# Substitutions in a nanobody against a CHRD domain-containing protein

The target is a CHRD domain-containing protein from Chitinophagaceae.

Target sequence: MISTLKRMAAGIFFLTLAFYACKKDTETVTNTVKDPVYFLRGNATGAQEAPNKVTTTATGTLAGRYNKDSNTLSYTVTWTGLTGGNATAGHFHGPADPGVAAGVVLPFTGITSATSGTFSGTATLTDAQETDLLNGMWYFNIHDATYPGGEIRGQVVLTQ

Starting nanobody, numbered sequentially rather than by an antibody scheme: QVQLVETGGGLVQAGGSLRLSCVASGGLSGIAYVGWFRQAPGKERDFVAGIFLLGGQTYYQDSVKGRFTISRDNAKNTVYLQMNSLKPEDTAVYYCKARYAYTSPGSPIKEVWGRGTLVTVSS

Co-folded model of the target and the binder:
């Protein structure tokens, strides 16, 4: 039997059955990884644009990694099927809740002028930027000639 | 500190449906994100679906897109995972996780896990 009496002091341990502690304890798992990398995602749609939603079939994605030790963000953005023309710009914006517009935080400098494309970049973040990013207060968007304020927008959130 | 309890697991035939519930007995105040994860025997715990509670954005593992739907009911402090078109490969213990809002730069991200609920999908 590997059940220990101290594990059974407040609850019930099982024999062979793997113990079914009667008392539910909430297990706290801290993210204390050796390589402190956190993963970020975003899914962009026109319905997320603010202050006015955009009706479009275009979509975009963001996949990102943030290293809290080095304060380094790396990311890849895709956009597909812009209806307002080729991309003219793209940015991270914040801090903003969903439905709220905010100023530029980081541009996608050199974004390809295309109705579908991919952009990758890196940045070193300040403490304030890290706090905003990890709380889901950044969004990314892609602009074009028809939608100079952006055709598609997605909040950037720490998943997993 | 929030406590999470998963319910709704059980035995179901392939093609069937189940709805899992993750009840936060301390409420969802201060929680930024709730995710569902699963662990099949001999495997690592894998991400299934997640919901960001501010704004309600949802994220899915590719293998479950179109079959699973994550949602929430704030009045009940509950996050749901609706699982449709279940396959034997979906057999696992399903866990929910809550992540607190990040308010202290330099500190670890704080998370809590539930105990899990078993889902068995028979062929």
């Amino acid at each position: 039997m590997i059940s220990t009496l101290k594990r059974m002091a407040a609850g019930i341990f099982f024999l062979t059955l793997a113990f079914y502690a009667c008392k539910k304890d909430t297990e706290t798992v801290t993210n204390t990884v050796k390589d402190p990398v956190y993963f970020l995602r975003g899914n962009a749609t026109g319905a997320q644009e603010a202050p006015n939603k955009v009706t479009t079939t275009a979509t975009g994605t963001l996949a990102g990694r943030y290293n809290k030790d080095s304060n380094t963000l790396s990311y890849t953005v895709t956009w597909t099927g812009l209806t307002g023309g080729n991309a003219t710009a793209g940015h991270f914006h914040g801090p903003a809740d969903p439905g709220v517009a905010a100023g530029v935080v980081l541009p996608f400098t050199g974004i390809t002028s295309a109705t579908s494309g991919t952009f990758s970049g890196t940045a070193t973040l300040t403490d304030a930027q890290e706090t905003d990013l990890l709380n889901g207060m950044w969004y990314f968007n892609i602009h074009d000639a028809t939608y100079p304020g952006g055709e598609i927008r997605g909040q950037v959130v720490l998943t997993q | 500190q929030v406590q999470l309890v998963e319910t709704g697991g059980g035995l179901v035939q392939a093609g069937g449906s189940l709805r899992l519930s993750c009840v936060a007995s301390g409420g969802l105040s201060g929680i930024a994100y709730v995710g569902w994860f699963r662990q099949a025997p001999g495997k690592e715990r894998d991400f299934v679906a997640g919901i960001f509670l501010l704004g309600g954005q949802t994220y899915y593992q590719d293998s479950v897109k179109g079959r699973f739907t994550i949602s929430r009911d704030n009045a009940k402090n509950t996050v749901y995972l609706q699982m449709n078109s279940l396959k034997p490969e979906d057999t696992a213990v399903y866990y929910c996780k809550a992540r607190y809002a990040y308010t202290s730069p330099g500190s670890p991200i704080k998370e809590v896990w539930g105990r899990g609920t078993l889902v068995t999908v028979s062929s």

All structures and binding outcomes here are computational predictions, not measurements.

## 1. Q57T/A101T

Binder Q57, in CDR2, rests against target Q155, while A101, in CDR3, only grazes target N135. Predicted binding is essentially unaffected by the two threonines, so the starting design remains the parent. The mutant cannot be placed reliably on the target, leaving its contacts unknown.

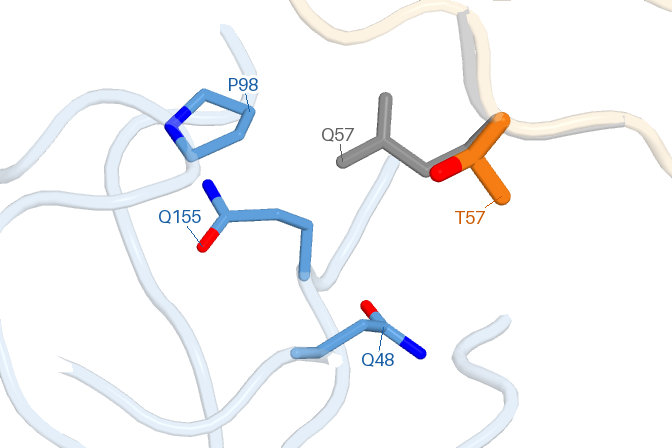
Q57T overlaid on the parent's pose, with the old side chain gray, the new one orange, and target Q48, P98 and Q155 blue. Only one of the repeated predictions is pictured each time, with dashes for its possible hydrogen bonds; only those that persist from model to model count as bonds in the text.

## 2. E111Q

Binder E111, in CDR3, makes marginal contact with target V29. Swapping in glutamine is expected to leave an about equally good binder, and the parent is kept. The new contacts are uncertain, but this negative charge seems to matter little.

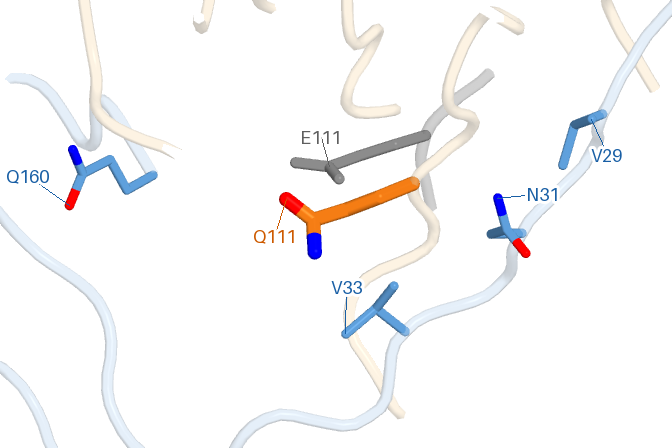
E111Q with target V29, N31, V33 and Q160.

## 3. F52L/P105N

Binder F52, in CDR2, lies against target N135, G136 and V157, and P105, in CDR3, meets target D127. Relative to the parent, the pair lowers predicted affinity and is dropped. No dependable pose emerges. Losing either the aromatic surface or proline's rigidity could be responsible.

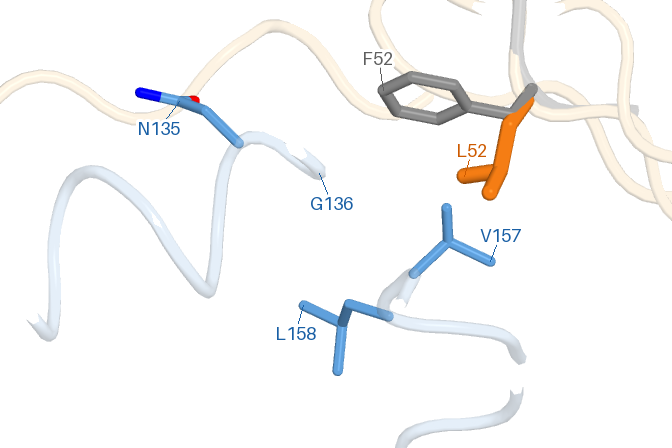
F52L overlaid on the parent's pose, with target N135, G136, V157 and L158.

## 4. R99P/Y102F

In CDR3, binder R99 packs against target L158 and hydrogen-bonds to its backbone. Binder Y102 nestles against target K68, E130, T131 and L134, hydrogen-bonding to K68 and E130 and, through its own backbone, to target N135.

Together, the substitutions are a predicted setback for binding and are discarded. The pose is unresolved, but both remove hydrogen-bonding groups, and proline may also distort the loop.

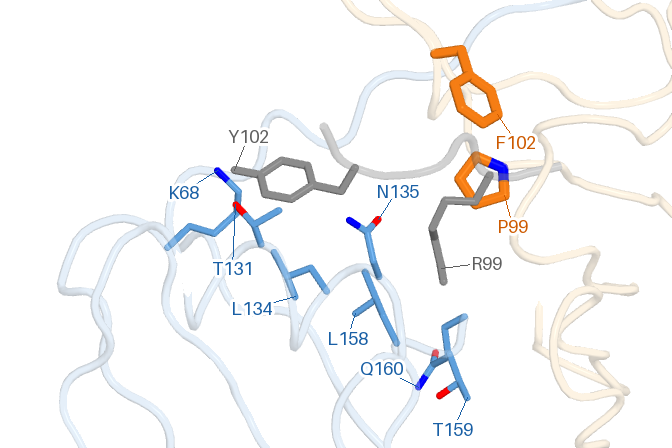
R99P/Y102F overlaid on the parent's pose, with target residues including K68, L134, N135 and L158.

## 5. Y102F

Binder Y102, the hydrogen-bond partner of target K68 and E130, now changes alone. The prediction is impaired binding, so tyrosine stays. Although the mutant has no trustworthy pose, phenylalanine lacks only the hydroxyl, suggesting that this group's hydrogen bonds matter.

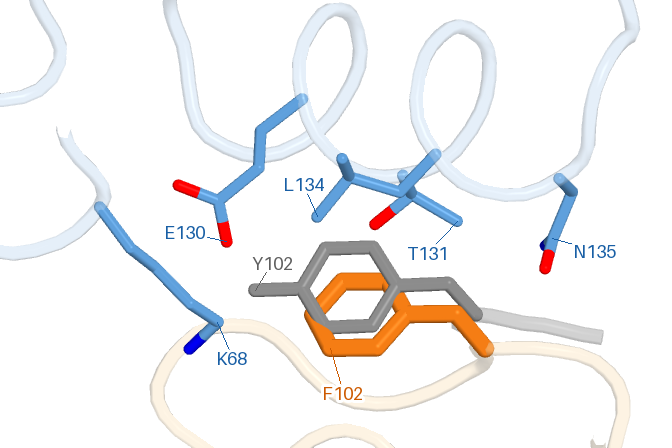
Y102F with target K68, E130, T131, L134 and N135.

## 6. S107G

Binder S107, in CDR3, hydrogen-bonds through its backbone to target K68. Modelled binding is diminished by glycine, and serine is retained. The mutant's contacts are undetermined. Glycine could make the same backbone bond, so the cost may come from a more flexible loop.

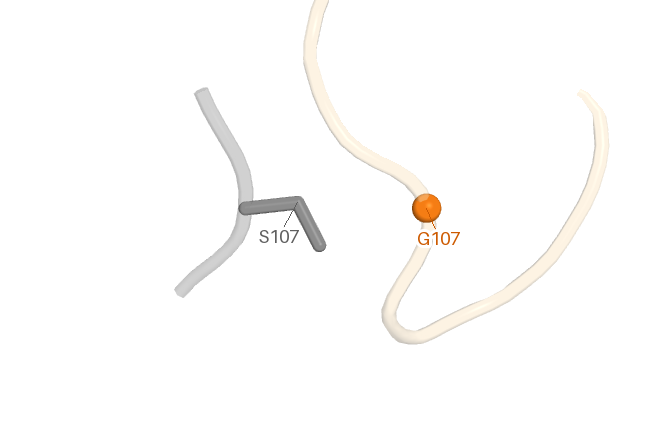
S107G overlaid on the parent's pose, with no target residue close enough to draw.

## 7. Y102F/G106R

This mutant removes the binder's Y102 hydroxyl and enlarges G106, a CDR3 residue that brushes the tyrosine's partners, target K68 and E130. The swap is expected to leave a weaker binder and is not kept. Without a credible pose, arginine's role is unclear, but it does not rescue Y102F.

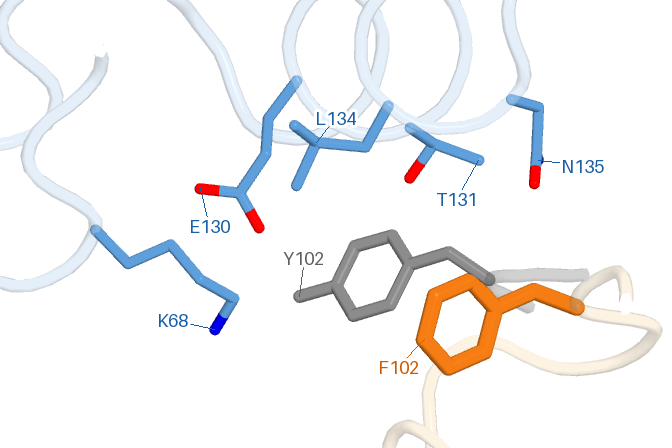
Y102F overlaid on the parent's pose, with target K68, E130, T131, L134 and N135.

## 8. R99N

Binder R99 reaches the backbone of target L158 and lies against that residue. Compared with the parent, asparagine lowers computed affinity, so arginine remains. The mutant's placement is uncertain, but asparagine is plausibly too short to supply the same hydrogen bond and packing.

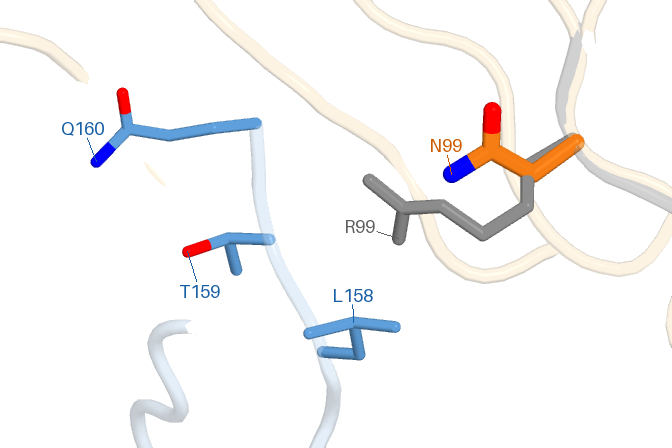
R99N overlaid on the parent's pose, with target L158, T159 and Q160.

## 9. L54R

Binder L54, in CDR2, sits against the target loop residues D97 and P98. Introduced here, arginine is a predicted improvement for binding, and this mutant becomes the parent.

R54 forms a salt bridge with target D97 and packs against D97 and M137. Giving an exposed carboxylate a positive partner probably helps, although the pose also shifts, so the benefit may not be purely local.

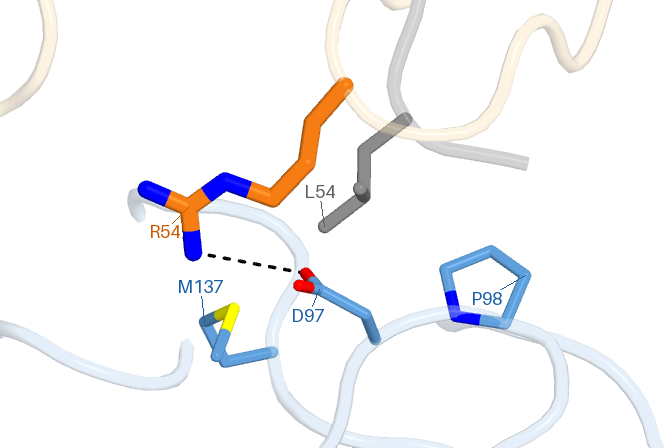
L54R with target D97, P98 and M137.

## 10. I109L

In the new parent, binder I109, in CDR3, contacts target Y38 and L134. The prediction for leucine is practically unaltered binding, so isoleucine stays. L109 keeps the contact with target Y38 but not L134, suggesting that a similarly sized hydrophobic side chain serves about as well.

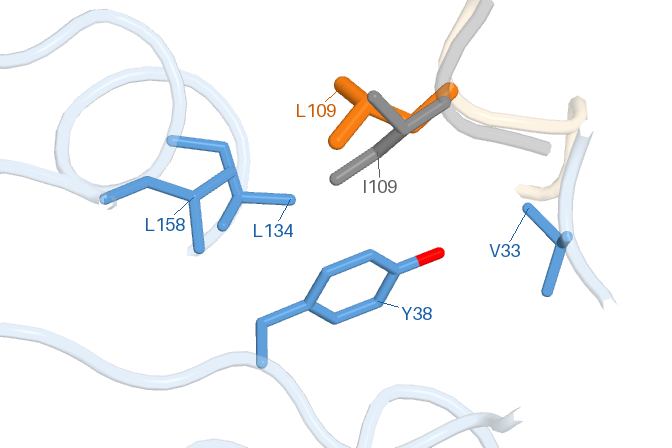
I109L with target V33, Y38, L134 and L158.

## 11. A101I

Binder A101 only skims N135, a helical residue of the target. Predicted binding is greatly enhanced by isoleucine, which joins R54 in the parent.

I101 also makes only glancing contact with target N135, so the contacts do not explain the gain. A bulky, branched residue might steady CDR3. Branching alone may be insufficient, since threonine brought no gain here, though it was paired with Q57T in an earlier parent.

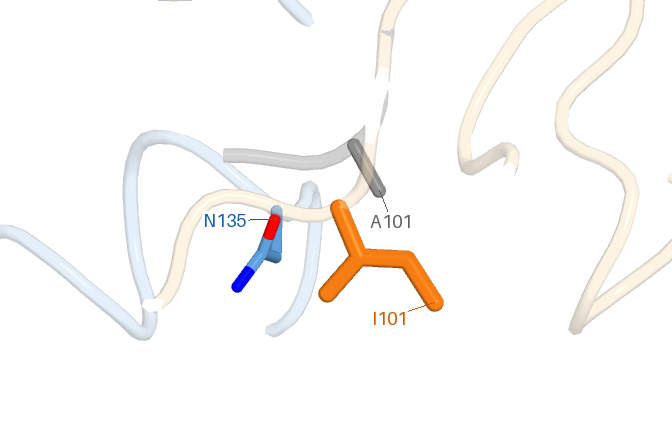
A101I with target N135.

## 12. G55L/Q57I

In CDR2, binder G55 lies at the fringe of target D97 and P98, and Q57 now rests on P98. Swapping in this pair is expected to make a much stronger binder, and both substitutions pass into the parent.

L55 packs against target P98 and G136, and I57 against target Q155. Elsewhere, binder R99 gains a hydrogen bond to the backbone of target T159. Binder Y33 gives up its packing and hydrogen bond at T159 to lie against target Q160, and binder R54 loses its packing on target D97 while keeping the salt bridge. Added nonpolar contact is a plausible reason for the gain, but neither substitution can be credited alone.

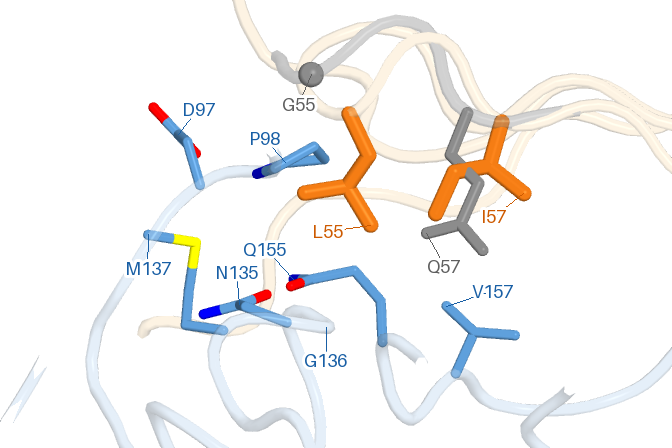
G55L/Q57I with target residues including D97, P98, G136 and Q155.

## 13. Y33E/F52R

Binder Y33, in CDR1, leans on target Q160, and binder F52 on target V157. With the parent as the baseline, the pair sharply lowers predicted affinity and is rejected.

E33 hydrogen-bonds to target Q160 and R52 still meets target V157, but the pose shifts. Binder L55, I57 and Y59 lose contact with target G136, Q155 and R41, respectively. New contacts link binder L55, Y59 and P108 to target D97, Q160 and K34, in that order. Trading aromatic rings for charges may unseat CDR2, though the share of each substitution is unknown.

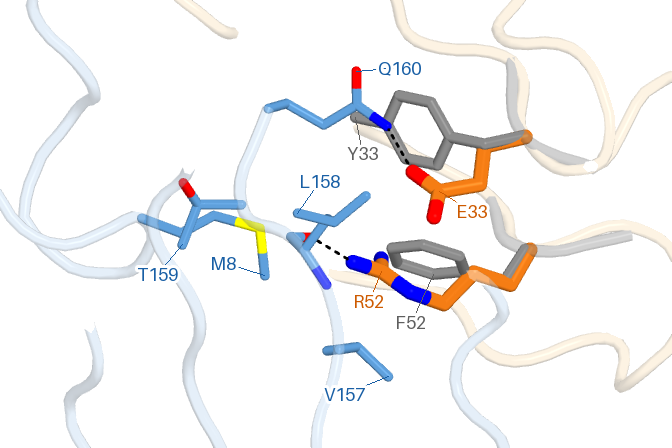
Y33E/F52R with the parent overlaid on the new pose, and target residues including V157, L158, T159 and Q160.

## 14. I109T

Binder I109 now sits against target Y38 and L158. Threonine here is a large predicted setback for binding, and the parent stands.

T109 still touches target Y38 but loses L158, and the binder shifts. A smaller, polar side chain probably suits this hydrophobic patch poorly, which fits the earlier tolerance of leucine.

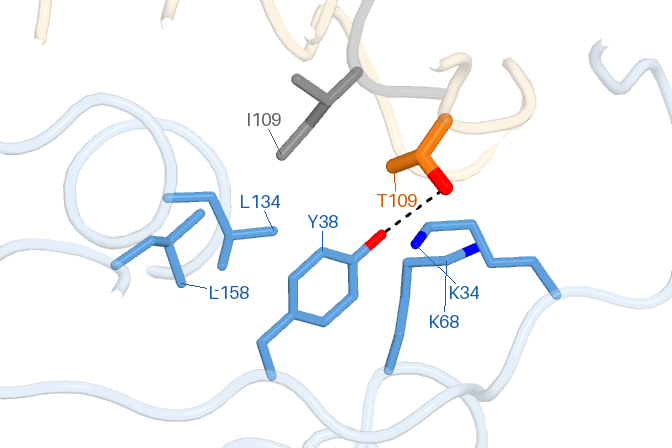
I109T with target K34, Y38, K68, L134 and L158.

## 15. L55F/Y102H

Binder L55 covers target P98 and G136, while Y102 retains its packing and hydrogen bonds around target K68 and E130. The prediction for this pair is severely impaired binding, so neither substitution is kept.

F55 touches target D97 and P98 but not G136. H102 keeps the hydrogen bonds to target E130 and N135, yet loses the one to K68 and the packing against E130 and T131. Binder R99 and G106 also lose hydrogen bonds to target T159 and E130, respectively, although other binder residues gain packing at target L158 and T159. Histidine may be too short to replace tyrosine, but the bulkier F55 could also contribute.

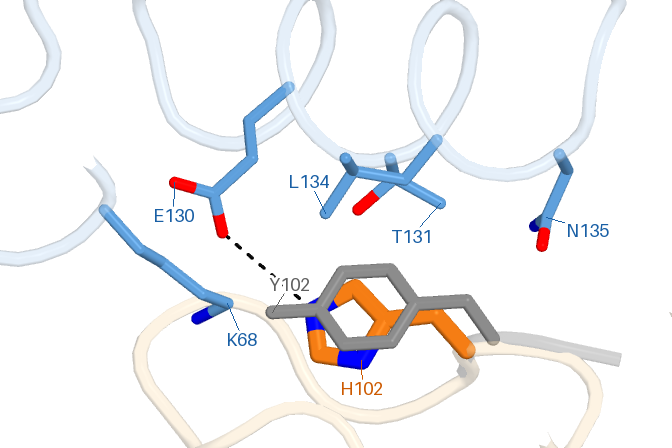
Y102H with target K68, E130, T131, L134 and N135.

## The final design and what this target favors

The best design is mutant 12, which carries L54R/G55L/Q57I/A101I and is predicted to bind far better than the starting nanobody, with a confidently modelled interface.

Final sequence: QVQLVETGGGLVQAGGSLRLSCVASGGLSGIAYVGWFRQAPGKERDFVAGIFLRLGITYYQDSVKGRFTISRDNAKNTVYLQMNSLKPEDTAVYYCKARYIYTSPGSPIKEVWGRGTLVTVSS

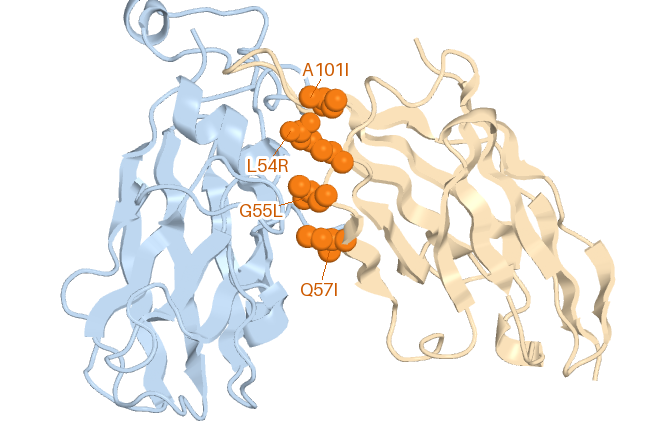
The final complex, with the target pale blue, the binder pale orange, and side chains that differ from the start as orange spheres.

In the binder's CDR3, the predictions favor tyrosine at 102, whose ring packs against a target helix while its hydroxyl reaches target K68 and E130. They also favor arginine at 99 to reach the target backbone, serine over glycine at 107, and a sizeable aliphatic residue at 109 beside target Y38. Isoleucine at 101 is strongly preferred to alanine, for reasons the contacts do not reveal.

In CDR2, they favor a positive charge at 54 facing target D97, with leucine at 55 and isoleucine at 57, taken as a pair, against target P98, G136 and Q155. The binder's aromatic Y33, F37, F47, F52 and Y59 line target V157 and Q160, although 37, 47 and 59 are untested.

The predictions argue against removing the hydroxyl at binder position 102, shortening 99, or making 109 small and polar. F52L/P105N, Y33E/F52R and L55F/Y102H are also disfavored, though only as pairs.